Researcher: The target is membrane-bound FAD-containing D-sorbitol dehydrogenase from bacteria, and its site mixes greasy helical surfaces with polar loops and a few charges. How does a small helical binder cover the first while satisfying the rest?

Target sequence: MQGRTDRFLSLSAVLTGFTRAELLCAGVVDEYLRTLDAILPAGLVDELLAACEQLPQGVDLESAFTAQILDDPRMGPVARNLVLLWYCGTWTALPDAWRAAYGASPLDTNHVVSAVAYQAGLQWVAAGAHPAGAQQQGFGAWAMAPERSDP

Starting 71-residue minibinder: SIEEPAEAIEELIKKLLEASDVFKFRKFLKKFQEEVAGKGDPSPDDSEELMKEFVRRLEEFVKEEEEKKSQ

In silico complex, binder last:
């Protein structure tokens, strides 16, 4: 049985529409798992992985995923944040009501996870484009890439 | 208008996930890839224009989904 990494790739493939191999090749899977474990309440990631694995395969997967994960008040916001994480390399703070109900660490803030995560964002691949600053740049160059502030 | 395509994409994905769902976003992406890939190979220097087109189409899609939700 493959460990948490393989299970996380399976969940992420459903969320993003990319294959597990494509996601693994992005080079950020371990970093994202560490990020989630640092931010989310203990056990939540494993519950989300297990919930995804319990779903039917094939044509019913999307409706079941929606009903059982996306519409769930605890898992849904996390799953939506995983989409932003994969596509943009960013963590978005969970809603205040969520944090009050379920708890999250002080690390639950809006931020770019890392320069590597930003460059590996699926948004570039989806558009058929190259990441901003695609050359291997020093930390200072990524410090000037979008630091997110609310519009 | 969109001044930094990547910043715009993040905001548009946030809006889409509020107005719609993950699977409609994935459907949009598949349609975009089919229409772009089916139109030929973009040049290496076209990345900014591709990101702008992606943003433009994503913005239209988000607007449509928000209108459906308001009905």
């Amino acid at each position: 049985m493959q460990g948490r990494t393989d299970r996380f790739l399976s969940l992420s493939a459903v969320l993003t529409g990319f294959t597990r191999a494509e996601l693994l090749c992005a080079g950020v899977v371990d970093e994202y798992l560490r990020t989630l474990d640092a931010i989310l309440p203990a056990g939540l990631v494993d519950e989300l992985l297990a919930a995804c694995e319990q779903l039917p395969q094939g044509v019913d997967l999307e409706s079941a995923f929606t009903a059982q994960i996306l519409d769930d008040p605890r898992m849904g916001p996390v799953a939506r944040n995983l989409v932003l994480l994969w596509y943009c390399g960013t963590w978005t703070a969970l809603p205040d009501a969520w944090r009050a109900a379920y708890g999250a660490s002080p690390l639950d803030t809006n931020h770019v996870v890392s320069a590597v995560a930003y460059q590996a964002g699926l948004q570039w691949v989806a558009a058929g484009a190259h990441p901003a600053g695609a050359q291997q740049q020093g930390f200072g160059a990524w410090a000037m890439a979008p630091e997110r502030s609310d519009p | 208008s969109i001044e930094e395509p990547a910043e715009a994409i993040e905001e548009l994905i946030k809006k889409l996930l509020e107005a719609s769902d993950v699977f409609k976003f994935r459907k949009f992406l598949k349609k975009f890839q089919e229409e772009v890939a089916g139109k030929g190979d973009p040049s290496p220097d076209d990345s900014e224009e591709l990101m702008k087109e992606f943003v433009r189409r994503l913005e239209e899609f988000v607007k449509e989904e928000e209108e459906k939700k308001s009905q």

Modeller: Binder helix 1 lies along target L84, Y87 and C88, helix 2 reaches target V14, F65 and L70, and helix 3 meets target W124 to H130. All structures and binding outcomes here are computed, and none rests on experiment.

Researcher: What happens if the binder takes E to A at position 4, E to Y at position 10 and F to Y at position 23?

Modeller: Predicted binding is about the same, so the starting design stays. In a shifted pose, Y10 gains target L84 and moves its hydrogen bond from target T90 to T92, while Y23 loses target V14 and L70. Gain and loss may cancel.

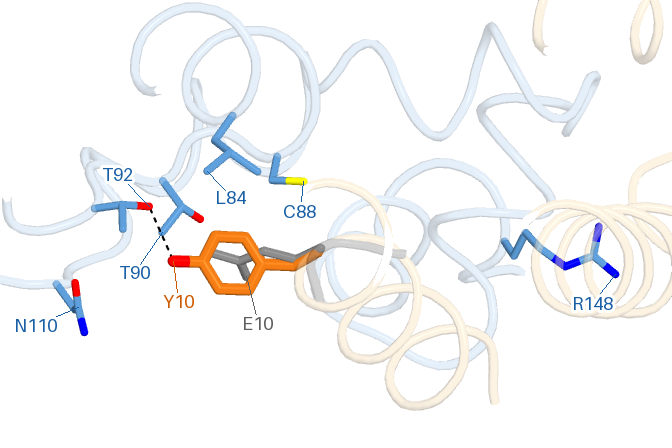
E to Y at position 10 beside target L84, C88, T90 and T92, with the old side chain gray, the new one orange and target residues blue. Here and below, any dashes link polar atoms that lie close in one sampled model; the text counts only contacts that most of the models share.

Researcher: And L to M at position 50, M to Q at position 51 and F to Y at position 54?

Modeller: The modelled interface deteriorates sharply. M51 rests against target W124 and A129, whereas Q51 only grazes that tryptophan. Y54 loses target A126 and A127, and the binder shifts. Added polarity probably suits this nonpolar patch poorly.

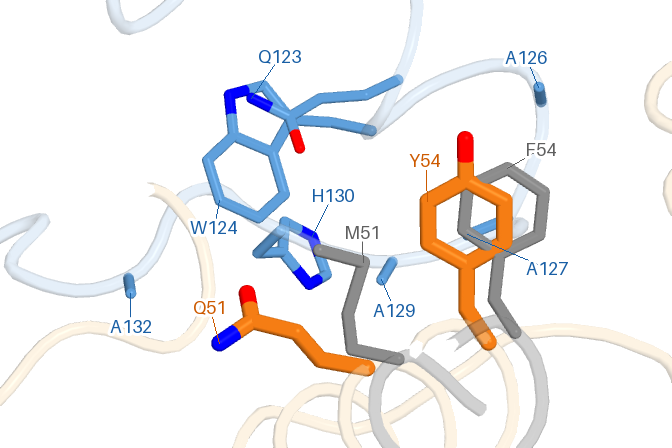
M to Q at position 51 and F to Y at position 54, near target W124, A126, A127 and A129.

Researcher: What about E to T at position 7, L to Y at position 29 and F to K at position 54?

Modeller: This mutant is far less likely to bind, by the model. The pose moves, and although Y29 adds target A126, K54 trades the ring's packing against target A126 and A127 for a hydrogen bond to the target G128 backbone. Charge may be a poor replacement for nonpolar cover.

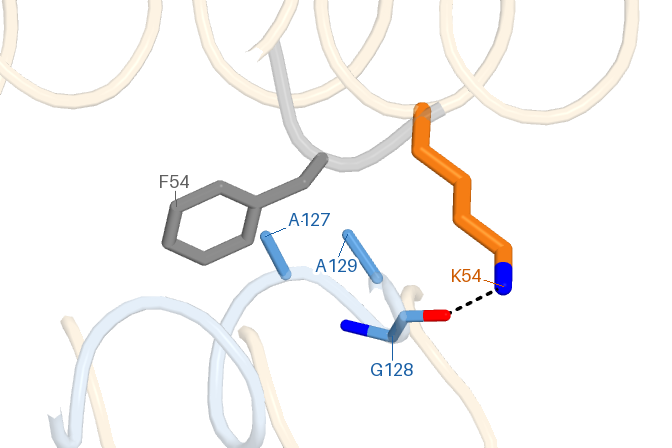
F to K at position 54 near target A127, G128 and A129, with the old binder laid onto the new pose.

Researcher: Take E to D at position 3, E to Y at position 10 and P to A at position 42.

Modeller: Predicted binding is stronger, making this the best design so far. D3 hydrogen-bonds to target Y118, where E3 has no lasting partner. Y10 again reaches target L84 and T92, and A42 makes no stable contact. The new contacts plausibly help, but no single mutation can take the credit.

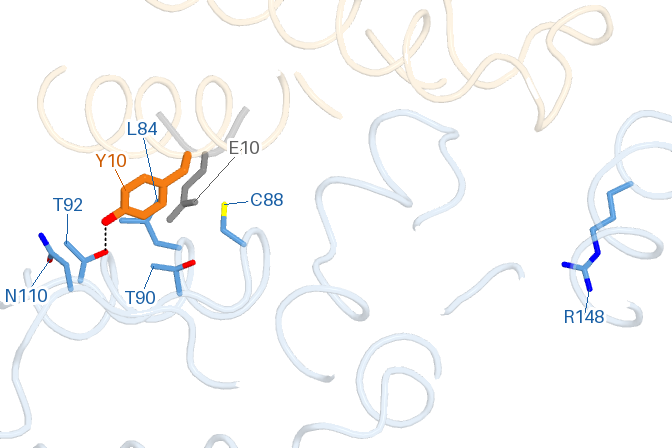
E to Y at position 10 among target L84, C88, T90 and T92.

Researcher: Building on that, F to L at position 25, R to K at position 26 and A to K at position 37?

Modeller: The modelled interface holds level, and the mutations are not kept. L25 retains target Y87 but loses V83. K26 exchanges arginine's hydrogen bond to the target V14 backbone for a salt bridge with target E62, perhaps an even trade.

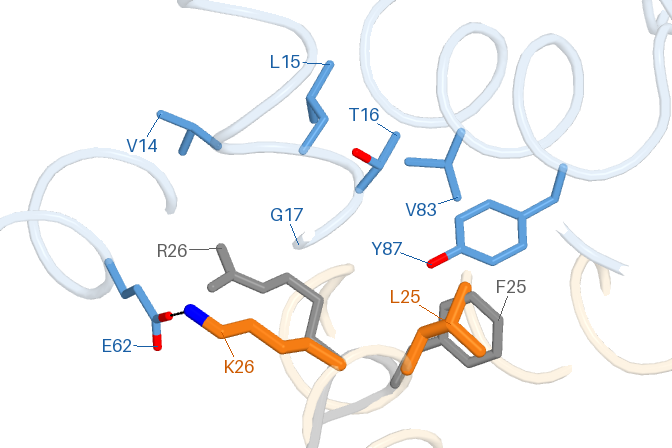
R to K at position 26 and F to L at position 25, with target V14, E62, V83 and Y87.

Researcher: How about A to R at position 6, F to Q at position 23 and A to D at position 37?

Modeller: Predicted binding is much weaker. F23 fits against target V14, E62, F65 and L70, and Q23 keeps only the glutamate. R6 leaves target W124, though it hydrogen-bonds to target T90 and the C88 backbone. Those bonds apparently cannot repay the lost hydrophobic packing.

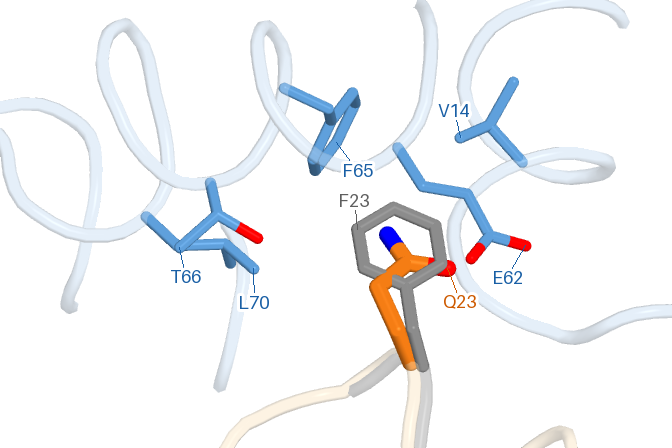
F to Q at position 23 beside target V14, E62, F65 and L70.

Researcher: Suppose F to Q at position 23 comes with A to K at position 37 and S to N at position 47.

Modeller: The modelled interface deteriorates. N47 preserves serine's hydrogen bond to the target H130 backbone, and K37 finds no partner. Q23 again abandons target V14, F65 and L70, making the missing ring the likeliest cause.

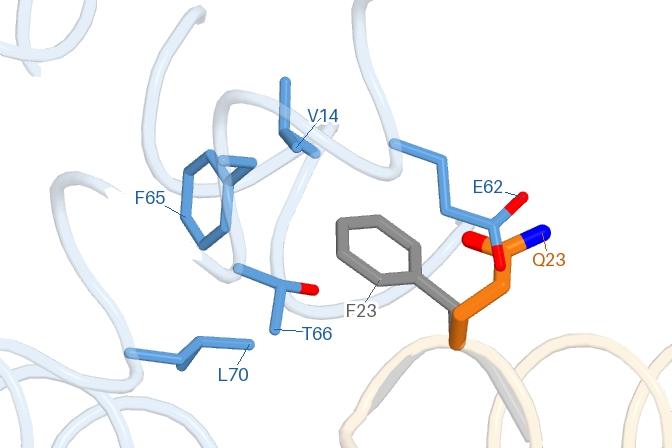
F to Q at position 23, with target V14, F65, T66 and L70.

Researcher: And Q to F at position 33, P to T at position 44 and M to G at position 51?

Modeller: By the model, binding is far less likely. G51 loses methionine's contacts with target W124, A127 and A129, T44 loses proline's with target H130, and the pose changes. Glycine probably leaves a hollow and may also loosen the helix.

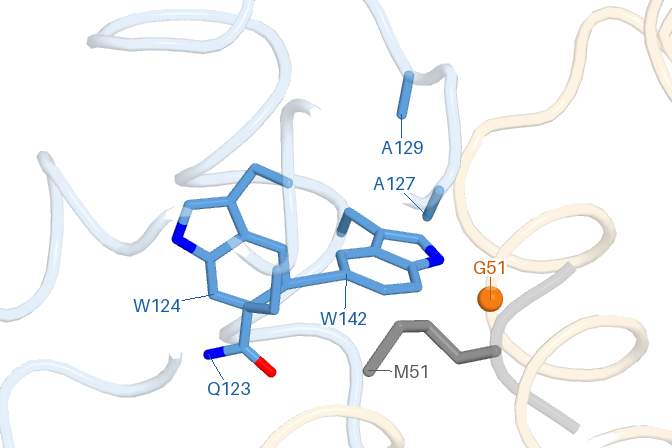
M to G at position 51 beside target W124, A127 and A129.

Researcher: What of L to M at position 29, V to S at position 36 and F to L at position 54?

Modeller: The modelled interface improves, and this becomes the best design so far. The mutated residues hardly explain it: M29 meets target Y87 as leucine does, S36 stays clear, and L54 only brushes target Q123 and A127. Elsewhere, A6 gains target Y118, I9 gains target Q123, and R26 forms a salt bridge with target E62, so the helices may settle more snugly.

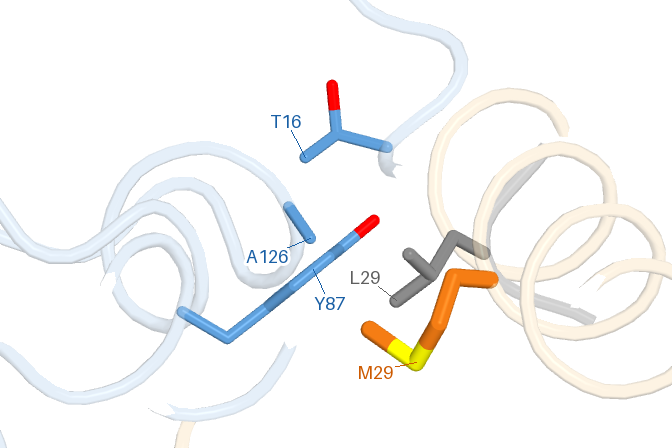
L to M at position 29 near target T16, Y87 and A126.

Researcher: From there, A to N at position 6, I to H at position 9 and V to L at position 22?

Modeller: Predicted binding weakens greatly. L22 keeps valine's partners, target L15, L70 and V83, and H9 adds a hydrogen bond to target Q123. However, N6 and D3 lose target Y118, and I2 loses target W124 and P131, suggesting that the start of helix 1 is dislodged.

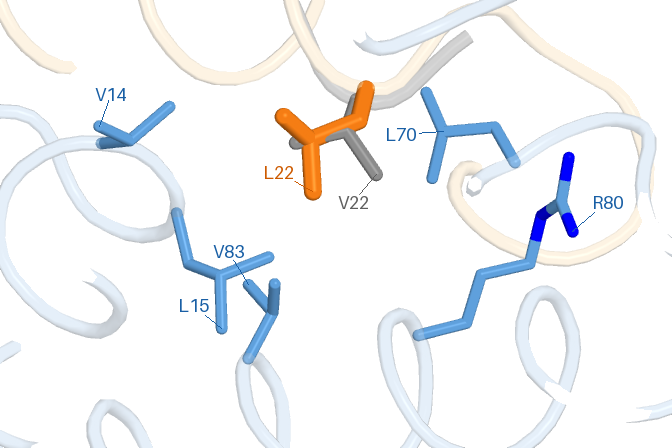
V to L at position 22 among target L15, L70 and V83.

Researcher: Consider I to V at position 9, K to Q at position 15 and L to R at position 50.

Modeller: Binding is about as likely as before, by the model, so nothing carries forward. V9 still touches target Q123, and Q15 stays outside the interface. R50 swaps leucine's contact with target A129 for a hydrogen bond to the target A127 backbone.

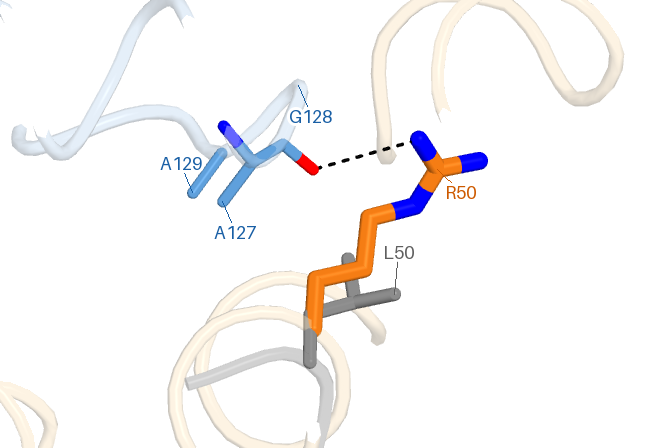
L to R at position 50 beside target A127, G128 and A129.

Researcher: And R to K at position 26, Q to E at position 33 and L to R at position 50?

Modeller: Predicted binding hardly changes, and the mutant is set aside. K26 reproduces arginine's bonds to target V14 and E62, and R50 again bonds to target A127. E33 keeps target F18 and A126 but brings its negative charge near target E22.

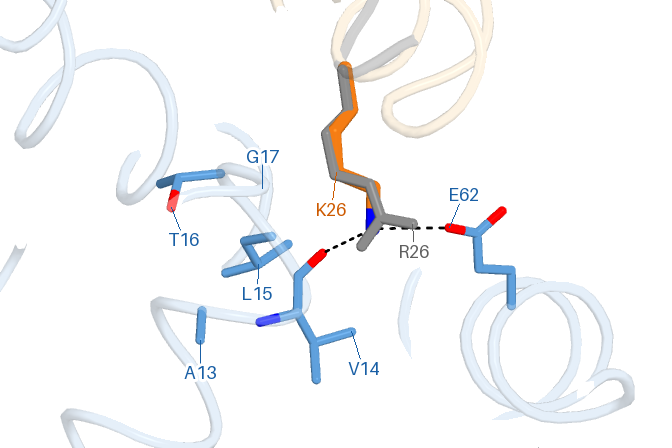
R to K at position 26 with target V14, T16, G17 and E62.

Researcher: What follows from L to F at position 17, S to G at position 43 and L to Y at position 50?

Modeller: The modelled interface is comparable, so the best design so far stands. F17 covers target R80 and V83 just as leucine does, while Y50 moves from target A129 to G128. The larger rings bring no evident benefit.

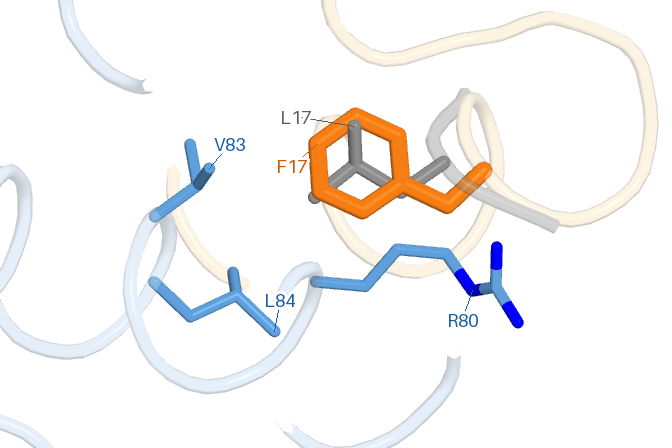
L to F at position 17 near target R80, V83 and L84.

Researcher: How about D to N at position 3, L to F at position 16 and F to L at position 25?

Modeller: Predicted binding stays level, and none is adopted. N3 keeps the hydrogen bond to target Y118, suggesting that this bond needs no charge. L25 loses target Y87 and only skims V83, which seems tolerable.

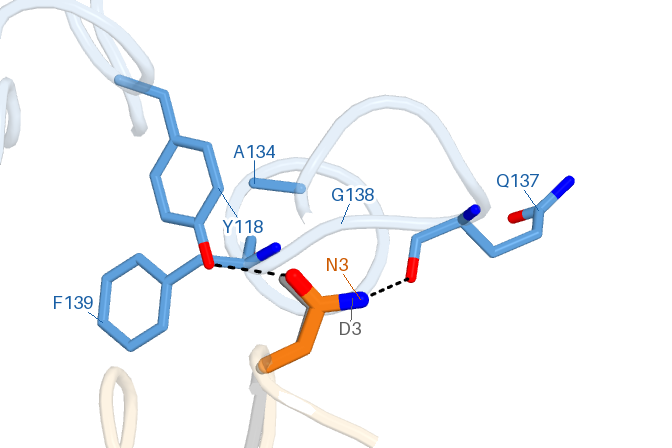
D to N at position 3 beside target Y118 and F139.

Researcher: Take I to V at position 2, D to N at position 3 and A to V at position 6.

Modeller: The model finds this about equally likely to bind, and it is not kept. V2 holds target W124 while trading P131 for A134. N3 loses the bond to target Y118, but V6 keeps alanine's partners and adds target F139, possibly compensating.

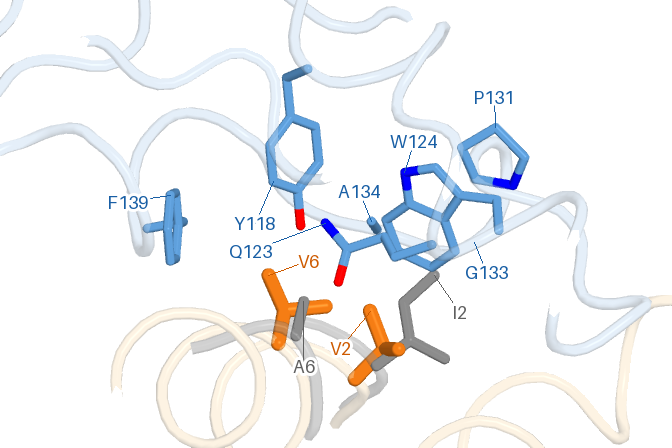
I to V at position 2 and A to V at position 6, with target Y118, W124, A134 and F139.

Researcher: And I to V at position 9, I to M at position 13 and Q to E at position 33?

Modeller: Predicted binding is similar, leaving the best design so far in place. V9 retains target Q123, and E33 retains target F18 and A126. M13 stays against target Y87 but gives up isoleucine's contact with target L84.

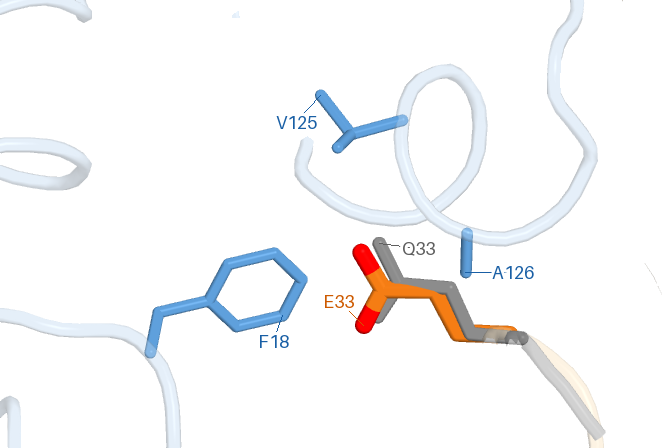
Q to E at position 33 near target F18, V125 and A126.

Researcher: What about D to W at position 3, A to V at position 6 and L to V at position 54?

Modeller: The modelled interface neither improves nor deteriorates, so these are dropped. W3 replaces the hydrogen bond to target Y118 with packing against target G133, Q136, F139 and M144. V6 touches target W124 and V54 touches target A127, keeping both spots nonpolar.

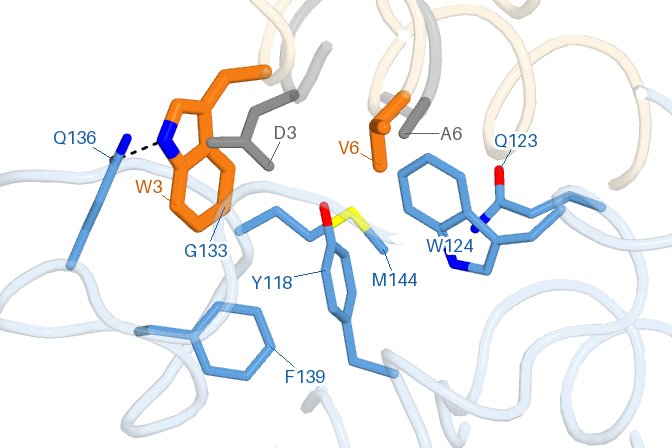
D to W at position 3 and A to V at position 6, with target Y118, W124, F139 and M144.

Researcher: Consider K to R at position 14, L to M at position 17 and L to H at position 50.

Modeller: Little changes in predicted binding, and the mutant is passed over. R14 keeps target L84 but loses T92. M17 adds target L84 and a backbone hydrogen bond to target R80, while H50 leaves target A129 to bond with the target G128 backbone.

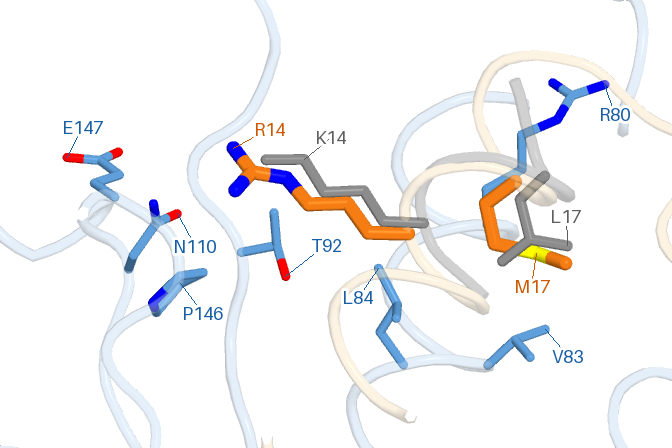
L to M at position 17 and K to R at position 14, with target R80, V83, L84 and T92.

Researcher: And A to K at position 6, K to Q at position 14 and S to H at position 47?

Modeller: Predicted binding is weaker. H47 preserves the bond to target H130, but Q14 loses target T92 and K6 loses target W124. I2 also loses its packing and D3 its hydrogen bond, so a long, charged residue at position 6 may unseat this end of the helix.

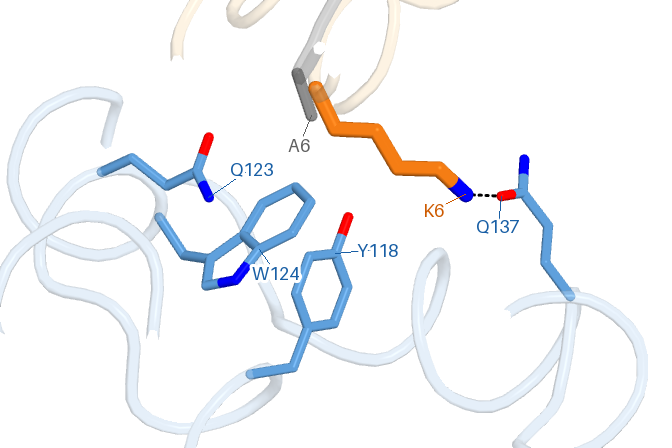
A to K at position 6 beside target Y118, Q123 and W124.

Researcher: Which design is best overall?

Modeller: The one combining E to D at position 3, E to Y at position 10, L to M at position 29, V to S at position 36, P to A at position 42 and F to L at position 54. Its predicted binding is stronger than the starting design's, and its interface is modelled with confidence.

Final sequence: SIDEPAEAIYELIKKLLEASDVFKFRKFMKKFQEESAGKGDASPDDSEELMKELVRRLEEFVKEEEEKKSQ

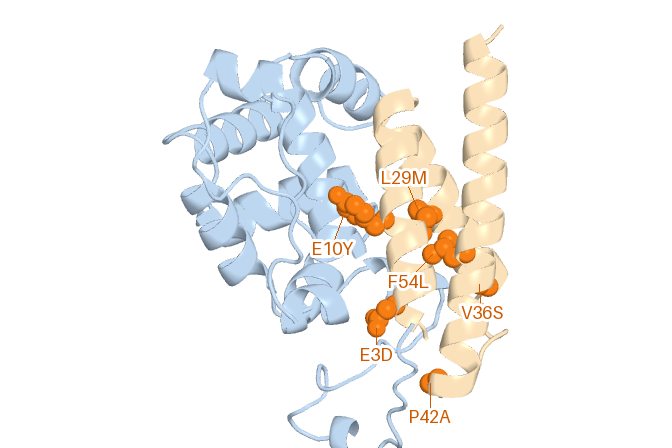
The whole final complex, with the target pale blue, the binder pale orange and side chains that differ from the start as orange spheres.

Researcher: So what does this target want from a binder?

Modeller: The predictions favor hydrophobic anchors, although grouped mutations make each assignment an inference. F23 covers target V14, F65 and L70, and M51 covers target W124 and A129. Position 6 suits small, nonpolar alanine or valine against target W124, and position 54 suits leucine or valine near target A127. I13, L17, V22 and M29 extend the nonpolar face around target V83 and Y87.

Around these, the favored design has hydrogen bonds from D3 to target Y118, Y10 to target T92 and S47 to target H130, plus a positive residue at position 26 facing target E62. Position 50 accepts varied side chains. The predictions favor avoiding glutamine at position 23, glutamine or glycine at 51, tyrosine or lysine at 54, and larger polar or charged residues at 6, even where they offer a new hydrogen bond.